Fitting a helical minibinder to a DUF4476 domain

How does a small helical protein cover an oily patch with charges along its rim? That is the problem posed by this site on a DUF4476 domain-containing protein from Prevotellaceae, where aromatic and aliphatic side chains lie beside lysine and aspartate. A binder has to match the nonpolar contours while leaving each charge either water or a partner.

The target sequence is: MPYPYDIFCLNETDFSWLYNKVKKASFDSDKYSLLEVATLGCYYTCNQCARLMELFSFSDERLKALKLMSRHIVDPENAYSIYRVFTFDSDKDKAADMMQNARRR

The 87-residue starting binder is: SMGEAIKEFLKAAIELLKQLPKAIRKEFVRNAIKILKMVIKDLKKTDDPEQRKEIVRFNIWVARNVARILLRRYRREAREAGEEPED

This is the structural model for those sequences.
């Protein structure tokens, strides 16, 4: 049975292009702007989302990035990949809340 | 110039709009306006012609992806309803 995310999520080439643009942006504000705009037309796997989140150094920055992308995650059953980017359970709980809220609308 | 960069984005967005079924054009325009606002915001941050070119290229890519997703959804929904797509 084909996974729905293969139809809608970024292929490897497009993801690599986006990833490198976000990585090369000098300021976090620029990284957030790129993600906010990209998410208008892009869907992600949890793994792709986690890799983009890891481009930020601090947990609050990673949570902010997750909030920008969370409604466009095609495989939320793999959310463990996202929770692993956080050290503290309180941050994992915040991420879980975001993932749950994204599924409602 | 910033004006030339904005015109380049709008030209690409209009070409995409013309290729879409009428049923989804309003939704595309709504998204294209959001993208345009970000283009303007980002263009104000730089005078560098190469950076402006990259800003336009990235946002055209986003607009193209929006059109693609809307079209795929439209075609899938028409098939499931037993209707022939507008295009």
């Amino acid at each position: 049975m084909p996974y729905p995310y293969d139809i809608f999520c970024l292929n490897e080439t497009d993801f690599s292009w986006l990833y490198n643009k976000v990585k090369k942006a000098s300021f976090d504000s620029d990284k957030y702007s790129l993600l906010e705009v990209a998410t208008l037309g892009c869907y992600y796997t949890c793994n792709q989302c986690a890799r983009l989140m890891e481009l930020f150094s601090f947990s609050d920055e990673r949570l902010k990035a997750l909030k920008l992308m969370s409604r466009h995650i095609v495989d939320p059953e793999n959310a463990y990949s996202i929770y692993r980017v956080f050290t503290f359970d309180s941050d994992k709980d915040k991420a879980a809340d975001m993932m749950q809220n994204a599924r409602r609308r | 110039s910033m004006g030339e960069a904005i015109k380049e984005f709008l030209k690409a967005a209009i070409e995409l709009l013309k290729q879409l079924p009428k049923a989804i054009r309003k939704e595309f325009v709504r998204n294209a306006i959001k993208i345009l606002k970000m283009v303007i915001k980002d263009l104000k941050k730089t005078d560098d012609p190469e950076q402006r070119k990259e800003i336009v290229r990235f946002n055209i890519w986003v607009a193209r992806n929006v059109a693609r997703i809307l079209l795929r959804r439209y075609r899938r929904e028409a098939r499931e309803a037993g209707e022939e797509p507008e295009d």

All structures and binding changes here are computed rather than measured, reflecting how a structure prediction model judges each variant's interface.

At the start, binder helix 3 lays Phe58, Trp61, Val62, Val66 and Ile69 across the target, with helix 2 alongside. Binder Lys45 and Glu54 form salt bridges with target Asp30 and Lys21, respectively. Every mutation is made in the current lead, the best binder so far.

Problem: What does Lys41→Arg do in helix 2?

Solution: Predicted binding is essentially unchanged, so the starting design stays. Lysine only grazes target Ser33, whereas arginine hydrogen bonds to it. An exposed hydrogen bond may gain little because it replaces one with water.

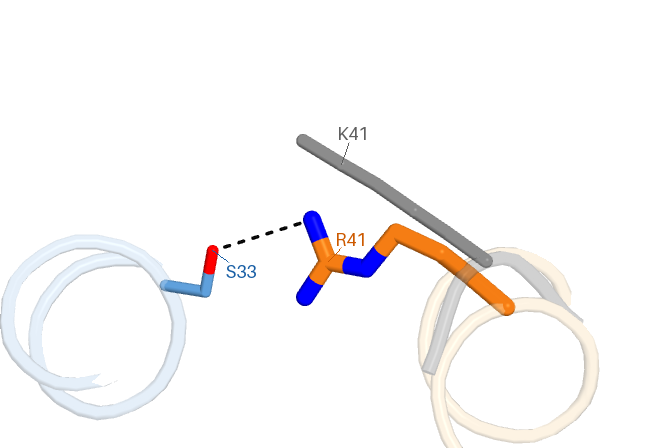
Lys41→Arg beside target Ser33, with the old side chain gray, the new one orange and the target blue. Throughout, dashed lines are the polar contacts of just the one model drawn; the description keeps to bonds found in a majority of the models.

Problem: How do Asn31→Phe in helix 2 and Phe58→Tyr and Val66→Leu in helix 3 fare together?

Solution: The variant is predicted to bind worse and is dropped. Binder Phe58 nestles among target Trp17, Leu18, Lys21, Leu34, Val37 and Ala38. Tyrosine keeps most of these, losing Ala38 and hydrogen bonding to the Leu34 backbone. Binder residue 66 moves from target Leu40 to Gly41, while 31 remains peripheral. Burying a hydroxyl may be costly, but no mutation can be singled out.

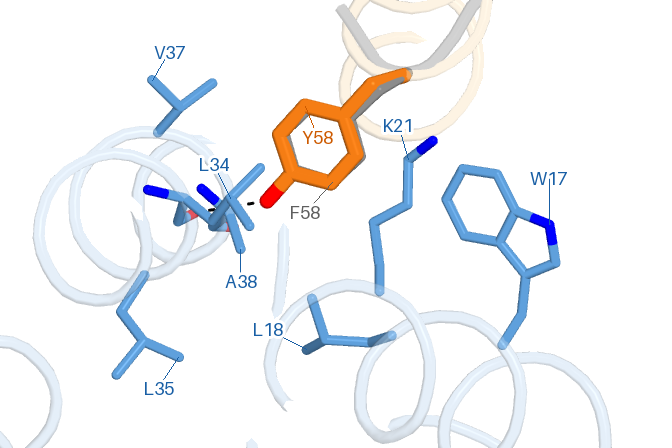
Phe58→Tyr among target Trp17, Leu18, Lys21, Leu34, Val37 and Ala38.

Problem: What happens with Phe58→Asp alone?

Solution: The modelled interface deteriorates sharply, and phenylalanine stays. The model can no longer place the binder reliably. A short, charged side chain probably leaves the ring's hydrophobic pocket unfilled and resists losing its water.

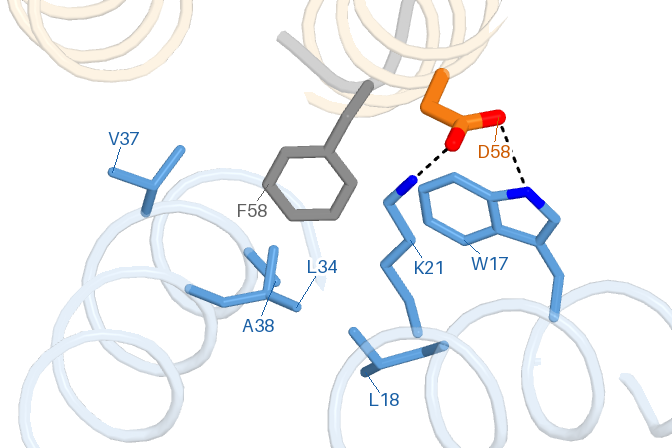
Phe58→Asp with target Trp17, Leu18, Lys21, Leu34, Val37 and Ala38.

Problem: How does Lys41→Gln compare?

Solution: Predicted binding holds about level, and the mutation is not kept. Glutamine gives up the faint contact with target Ser33, suggesting that this position needs neither that contact nor a positive charge.

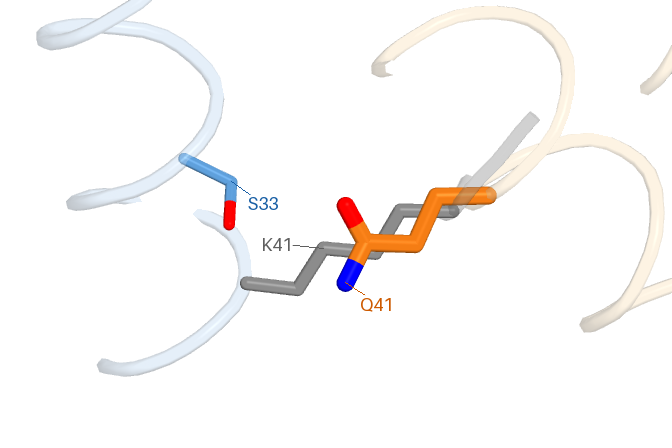
Lys41→Gln near target Ser33.

Problem: What comes of Asn31→Leu and Met38→Gln in helix 2, with Lys53→Ala in helix 3?

Solution: This variant is expected to be a stronger binder and becomes the current lead. Binder Gln38 keeps methionine's contact with target Val37 but loses Ser33. Binder residue 31 still just brushes target Leu40, and 53 stays off the interface. These contacts hardly explain the gain. Leucine and alanine may stabilize their helices, though the credit belongs to the set.

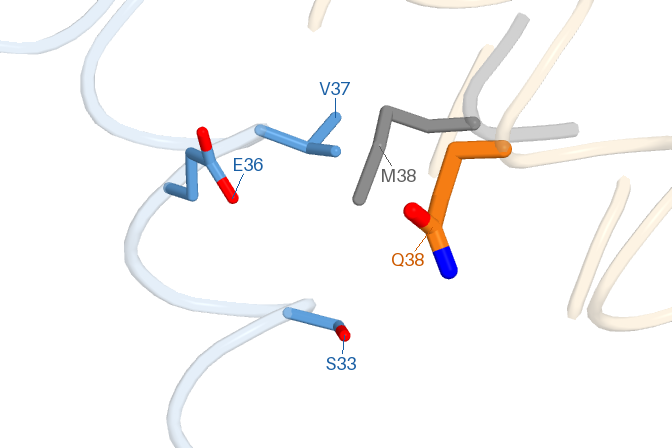
Met38→Gln beside target Ser33, Glu36 and Val37.

Problem: What about Ile35→Leu in helix 2, with Arg57→Glu and Phe58→Arg in helix 3?

Solution: Predicted binding is greatly reduced, and the set is discarded. No dependable complex emerges. Binder Ile35 and Arg57 only skim target Leu40 and Trp17, respectively, so the charge introduced into the pocket at 58 is a plausible, unproven cause.

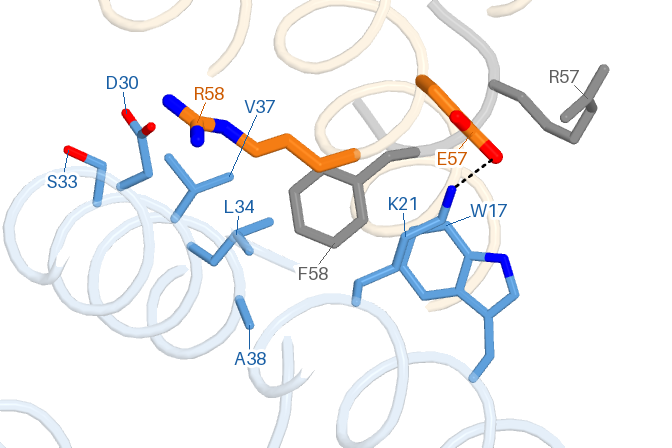
Phe58→Arg and Arg57→Glu with target residues including Trp17, Lys21, Asp30 and Leu34.

Problem: What is the effect of Glu80→Asp, near the end of helix 3?

Solution: By the model, the variant is less likely to bind, so glutamate stays. Neither residue steadily touches the target, yet the binder shifts, separating its Phe58 from target Leu34 and its Trp61 from target Trp17. Aspartate's lower helix propensity may be acting indirectly.

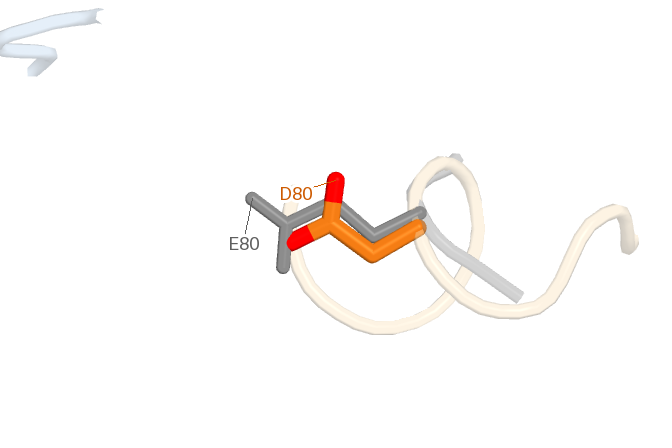
Glu80→Asp, with the old binder overlaid on the new pose and no target residue close enough to draw.

Problem: How do Ile35→Phe, Phe58→Ala and Arg72→Val fare?

Solution: They are predicted to bind far worse and are left behind. The binder's placement becomes uncertain. Alanine removes the pocket-filling ring, valine shortens a helix 3 side chain that rests on target Phe8, and position 35 gains bulk. Any of these could contribute.

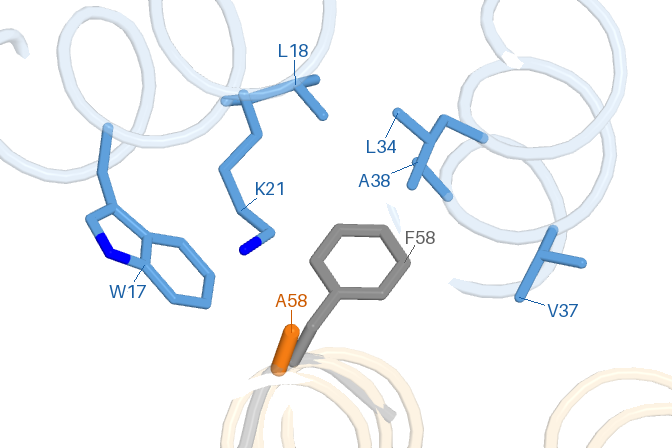
Phe58→Ala, overlaid on the earlier pose, among target Trp17, Leu18, Lys21, Leu34, Val37 and Ala38.

Problem: What follows from Lys45→Asn, Glu54→Asn and Phe58→Ala?

Solution: A much weaker binder is expected, and the current lead stands. The variant has no trustworthy docked position. It removes the partners of target Asp30 and Lys21 together with the ring, so the value of the salt bridges cannot be separated out.

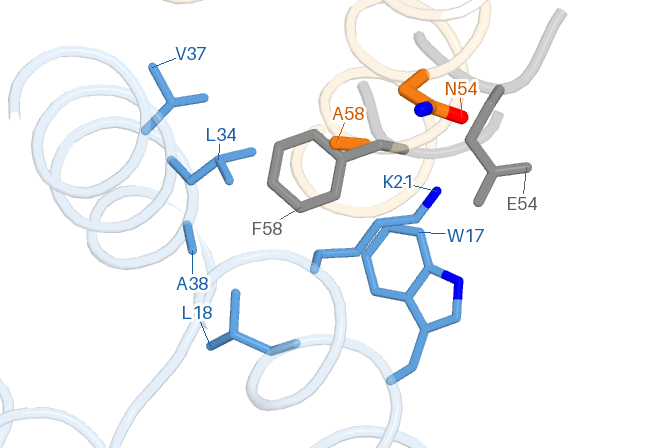
Phe58→Ala and Glu54→Asn near target residues including Trp17, Lys21, Leu34 and Val37.

Problem: What does Ile35→Phe do by itself?

Solution: The modelled interface deteriorates greatly, and isoleucine is retained. Isoleucine merely grazes target Leu40, whereas phenylalanine lies against both Val37 and Leu40. The added contact does not explain the loss. Perhaps the ring is too bulky for the helices to seat comfortably.

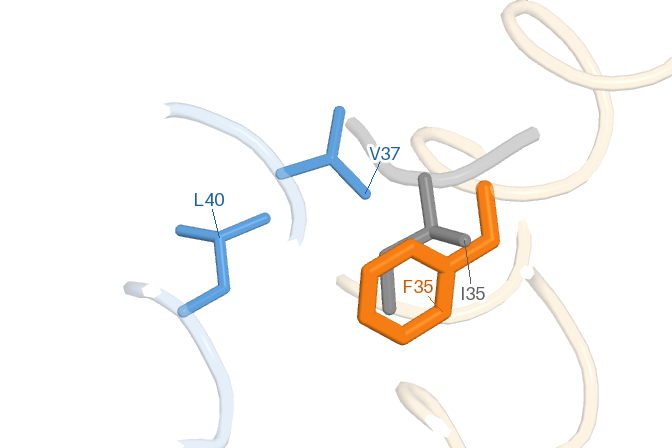
Ile35→Phe beside target Val37 and Leu40.

Problem: How does helix 3 respond to Phe58→Leu, Val62→Phe and Val66→Tyr?

Solution: Predicted binding falls steeply, and none is kept. The model finds no convincing arrangement. In the current lead, binder Val62 meets target Val37 and Ala38, and binder Val66 meets target Leu40 and Gly41. Alanine and glycine let a helix approach closely, so large rings may not fit, while leucine may underfill the pocket.

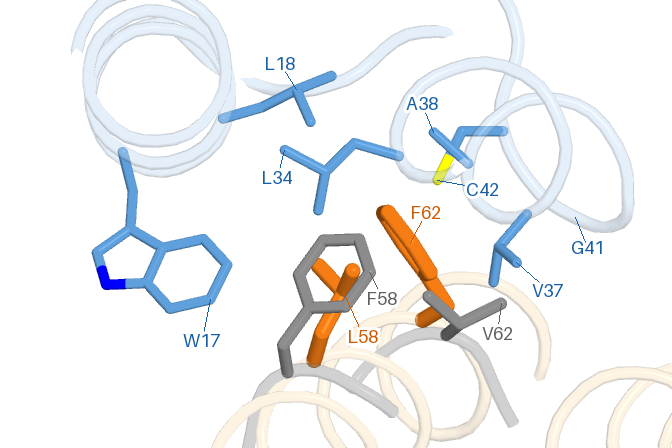
Phe58→Leu and Val62→Phe with target residues including Trp17, Val37, Ala38 and Gly41.

Problem: What about Glu54→Lys, Asn59→Lys and Val62→Ala, all in helix 3?

Solution: The model makes this variant far less likely to bind, and it is set aside. Without a reliable complex, the reasons are tentative. Binder Lys54 could repel target Lys21, binder Lys59 brings charge near target Val37, and alanine offers target Val37 and Ala38 less surface.

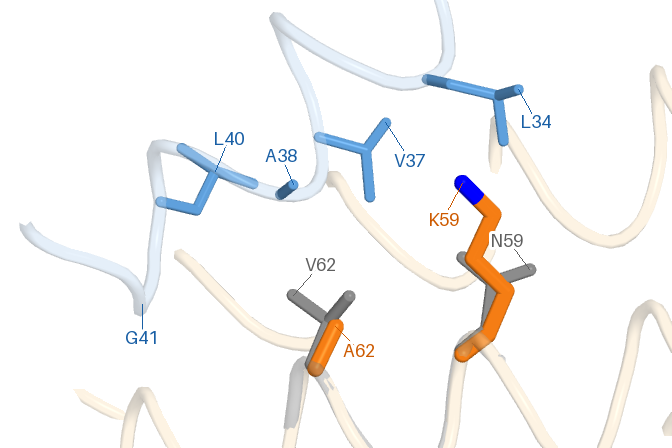
Val62→Ala and Asn59→Lys, overlaid on the earlier pose, with target Leu34, Val37, Ala38, Leu40 and Gly41.

Problem: How does Ile35→Tyr fare?

Solution: It is predicted to bind much worse and is rejected. A light touch on target Leu40 gives way to an uncertain placement of the whole binder. Since phenylalanine also fares badly, aromatic bulk seems a likelier cause than the hydroxyl alone.

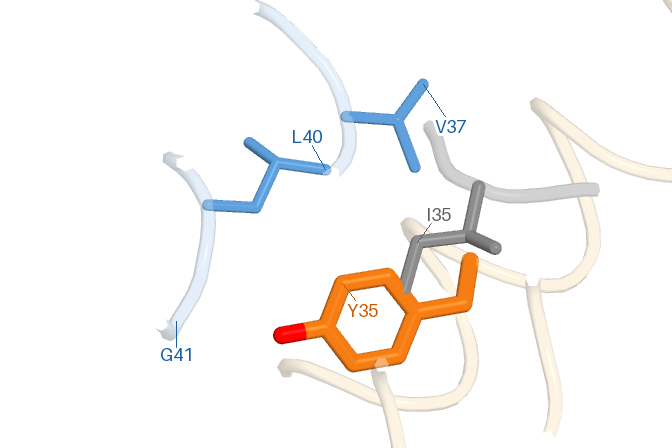
Ile35→Tyr near target Val37, Leu40 and Gly41.

Problem: What is the effect of Asp42→Glu in helix 2?

Solution: Predicted binding is greatly improved, making this the current lead. Aspartate has no lasting target contact. Glutamate, one methylene longer, rests against target Lys21 and Leu34 and forms a salt bridge with Lys21.

The binder also resettles. Its Glu54 and Ile55 now meet target Trp17 and its Gln38 reaches target Leu34, while its Phe58 leaves target Lys21 and Leu34. The gain may come from both the direct contacts and this new seating.

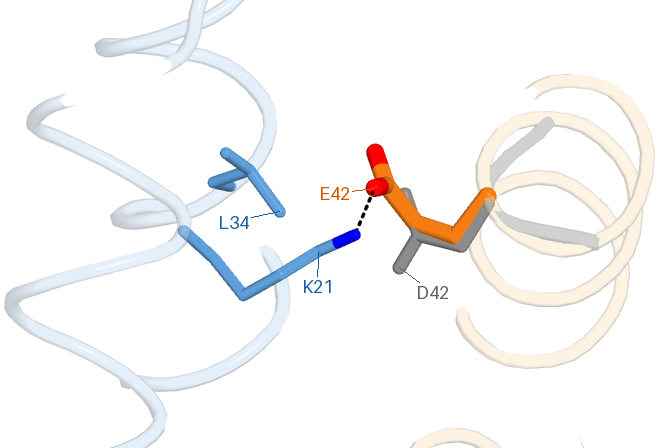
Asp42→Glu with target Lys21 and Leu34, the old binder overlaid on the new pose.

Problem: What comes of Leu31→Ile with Arg68→Ser and Arg72→Ser in helix 3?

Solution: The variant is expected to be a far weaker binder and is dropped. Both arginines lie against target Phe8, and neither serine does. Binder residue 31 stays marginal, but the binder shifts and its Glu42 stops packing against target Lys21. Uncovering Phe8 may matter, although the isoleucine could contribute too.

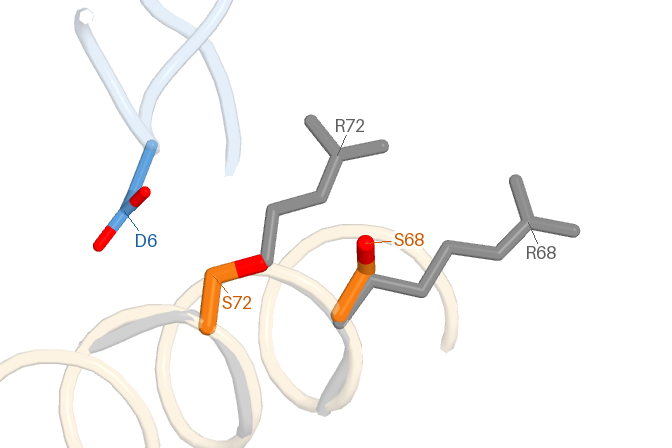
Arg72→Ser and Arg68→Ser with target Asp6, the old binder overlaid on the new pose.

Problem: What does Leu31→Met do?

Solution: Predicted binding is reduced, so leucine stays. Both side chains only skim target Leu40, which explains little. Farther along, binder Gln38 loses target Leu34, and binder Glu42 loses its packing on target Lys21 and Leu34. New contacts, including a salt bridge from binder Lys45 to target Asp30, apparently do not compensate.

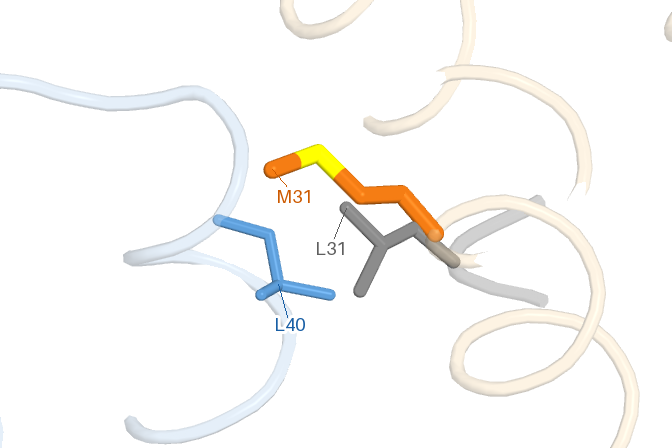
Leu31→Met beside target Leu40.

Problem: How does Trp61→Met in helix 3 compare?

Solution: The modelled interface improves, and this becomes the current lead. Tryptophan touches target Phe8, Leu10 and Cys42, while methionine touches Asp14 and Cys42. Binder Ile69 also regains target Gly41. A slimmer, flexible side chain may let the helix settle more comfortably.

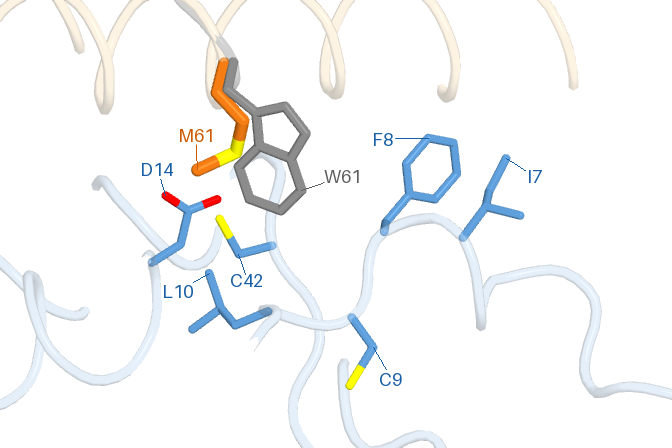
Trp61→Met among target residues including Phe8, Leu10, Asp14 and Cys42.

Problem: What happens with Glu42→Leu?

Solution: Predicted binding is about the same, and glutamate stays. Leucine keeps target Leu34 but loses Lys21, salt bridge included. Meanwhile, binder Lys45 pairs with target Asp30 and binder Gln38 hydrogen bonds to the backbone of target Ser33. The Lys21 bridge therefore looks replaceable, and reaching Leu34 may be the shared advantage.

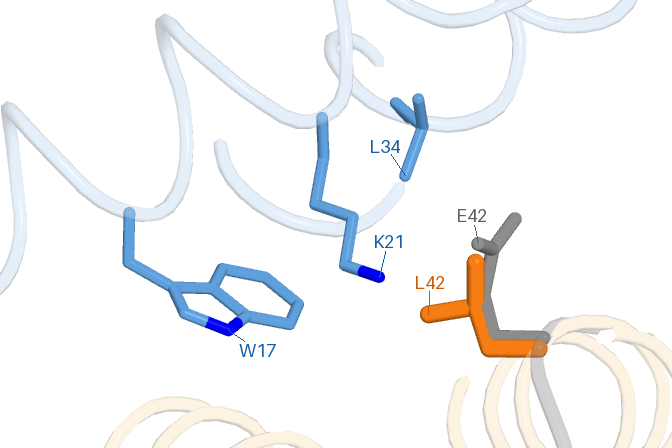
Glu42→Leu with target Trp17, Lys21 and Leu34.

Problem: What is the effect of Arg68→Tyr?

Solution: The variant is predicted to bind about equally well and is not adopted. Tyrosine rests on target Phe8 as arginine does, and binder Ile69 picks up target Tyr5. Either large, flat-ended side chain seems able to cover the ring.

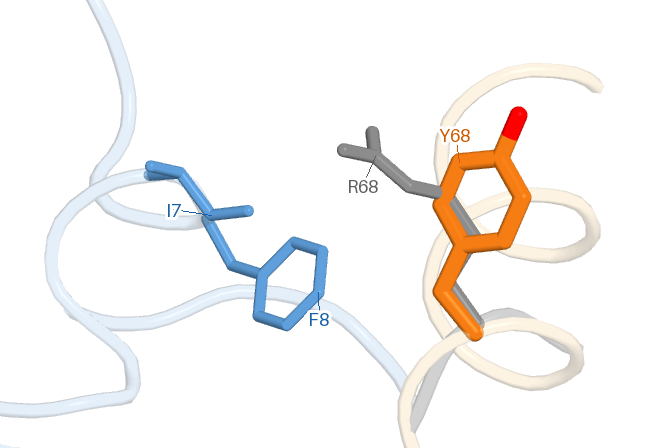
Arg68→Tyr beside target Ile7 and Phe8.

The best design overall carries Asn31→Leu, Met38→Gln, Asp42→Glu, Lys53→Ala and Trp61→Met. It is predicted to bind far better than the start, with a confidently modelled interface.

Its sequence is: SMGEAIKEFLKAAIELLKQLPKAIRKEFVRLAIKILKQVIKELKKTDDPEQRAEIVRFNIMVARNVARILLRRYRREAREAGEEPED

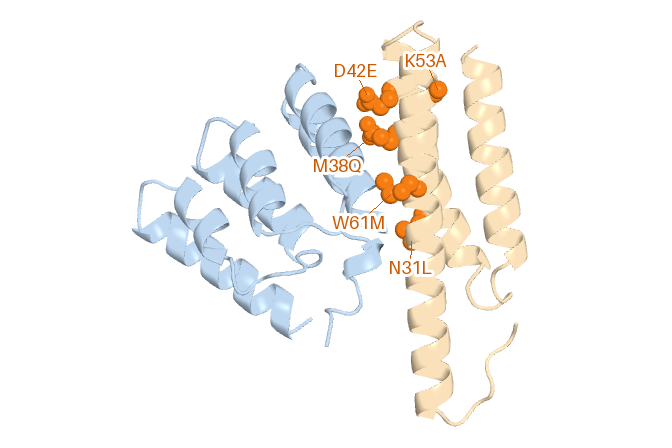
The final complex, with the target pale blue, the binder pale orange and side chains that differ from the start as orange spheres.

For this target, the predictions favor a hydrophobic center built on binder Phe58, which ends up among target Leu10, Asp14, Trp17, Leu18 and Ala38. Along the same helix they prefer methionine to tryptophan at 61. Valines at 62 and 66 and large side chains near target Phe8, such as arginine or tyrosine at 68, also appear suitable, though that evidence rests largely on combined mutations.

On helix 2, they favor glutamate at 42, against target Lys21 and Leu34, with leucine a comparable option, along with isoleucine at 35 and leucine at 31. Position 41 is tolerant. Polar contacts, not tested individually, complete the modelled interface: binder Gln38 with target Ser33, binder Arg57 with target Asp14, and binder Asn65 with the backbone of target Gly41.

The predictions argue against aromatic rings at binder position 35, methionine at 31, and aspartate at 58 or 80. Other small or charged residues at 58 also look risky. Overall, they favor side chains sized to let both helices sit against the target over bulk added simply to make more contact.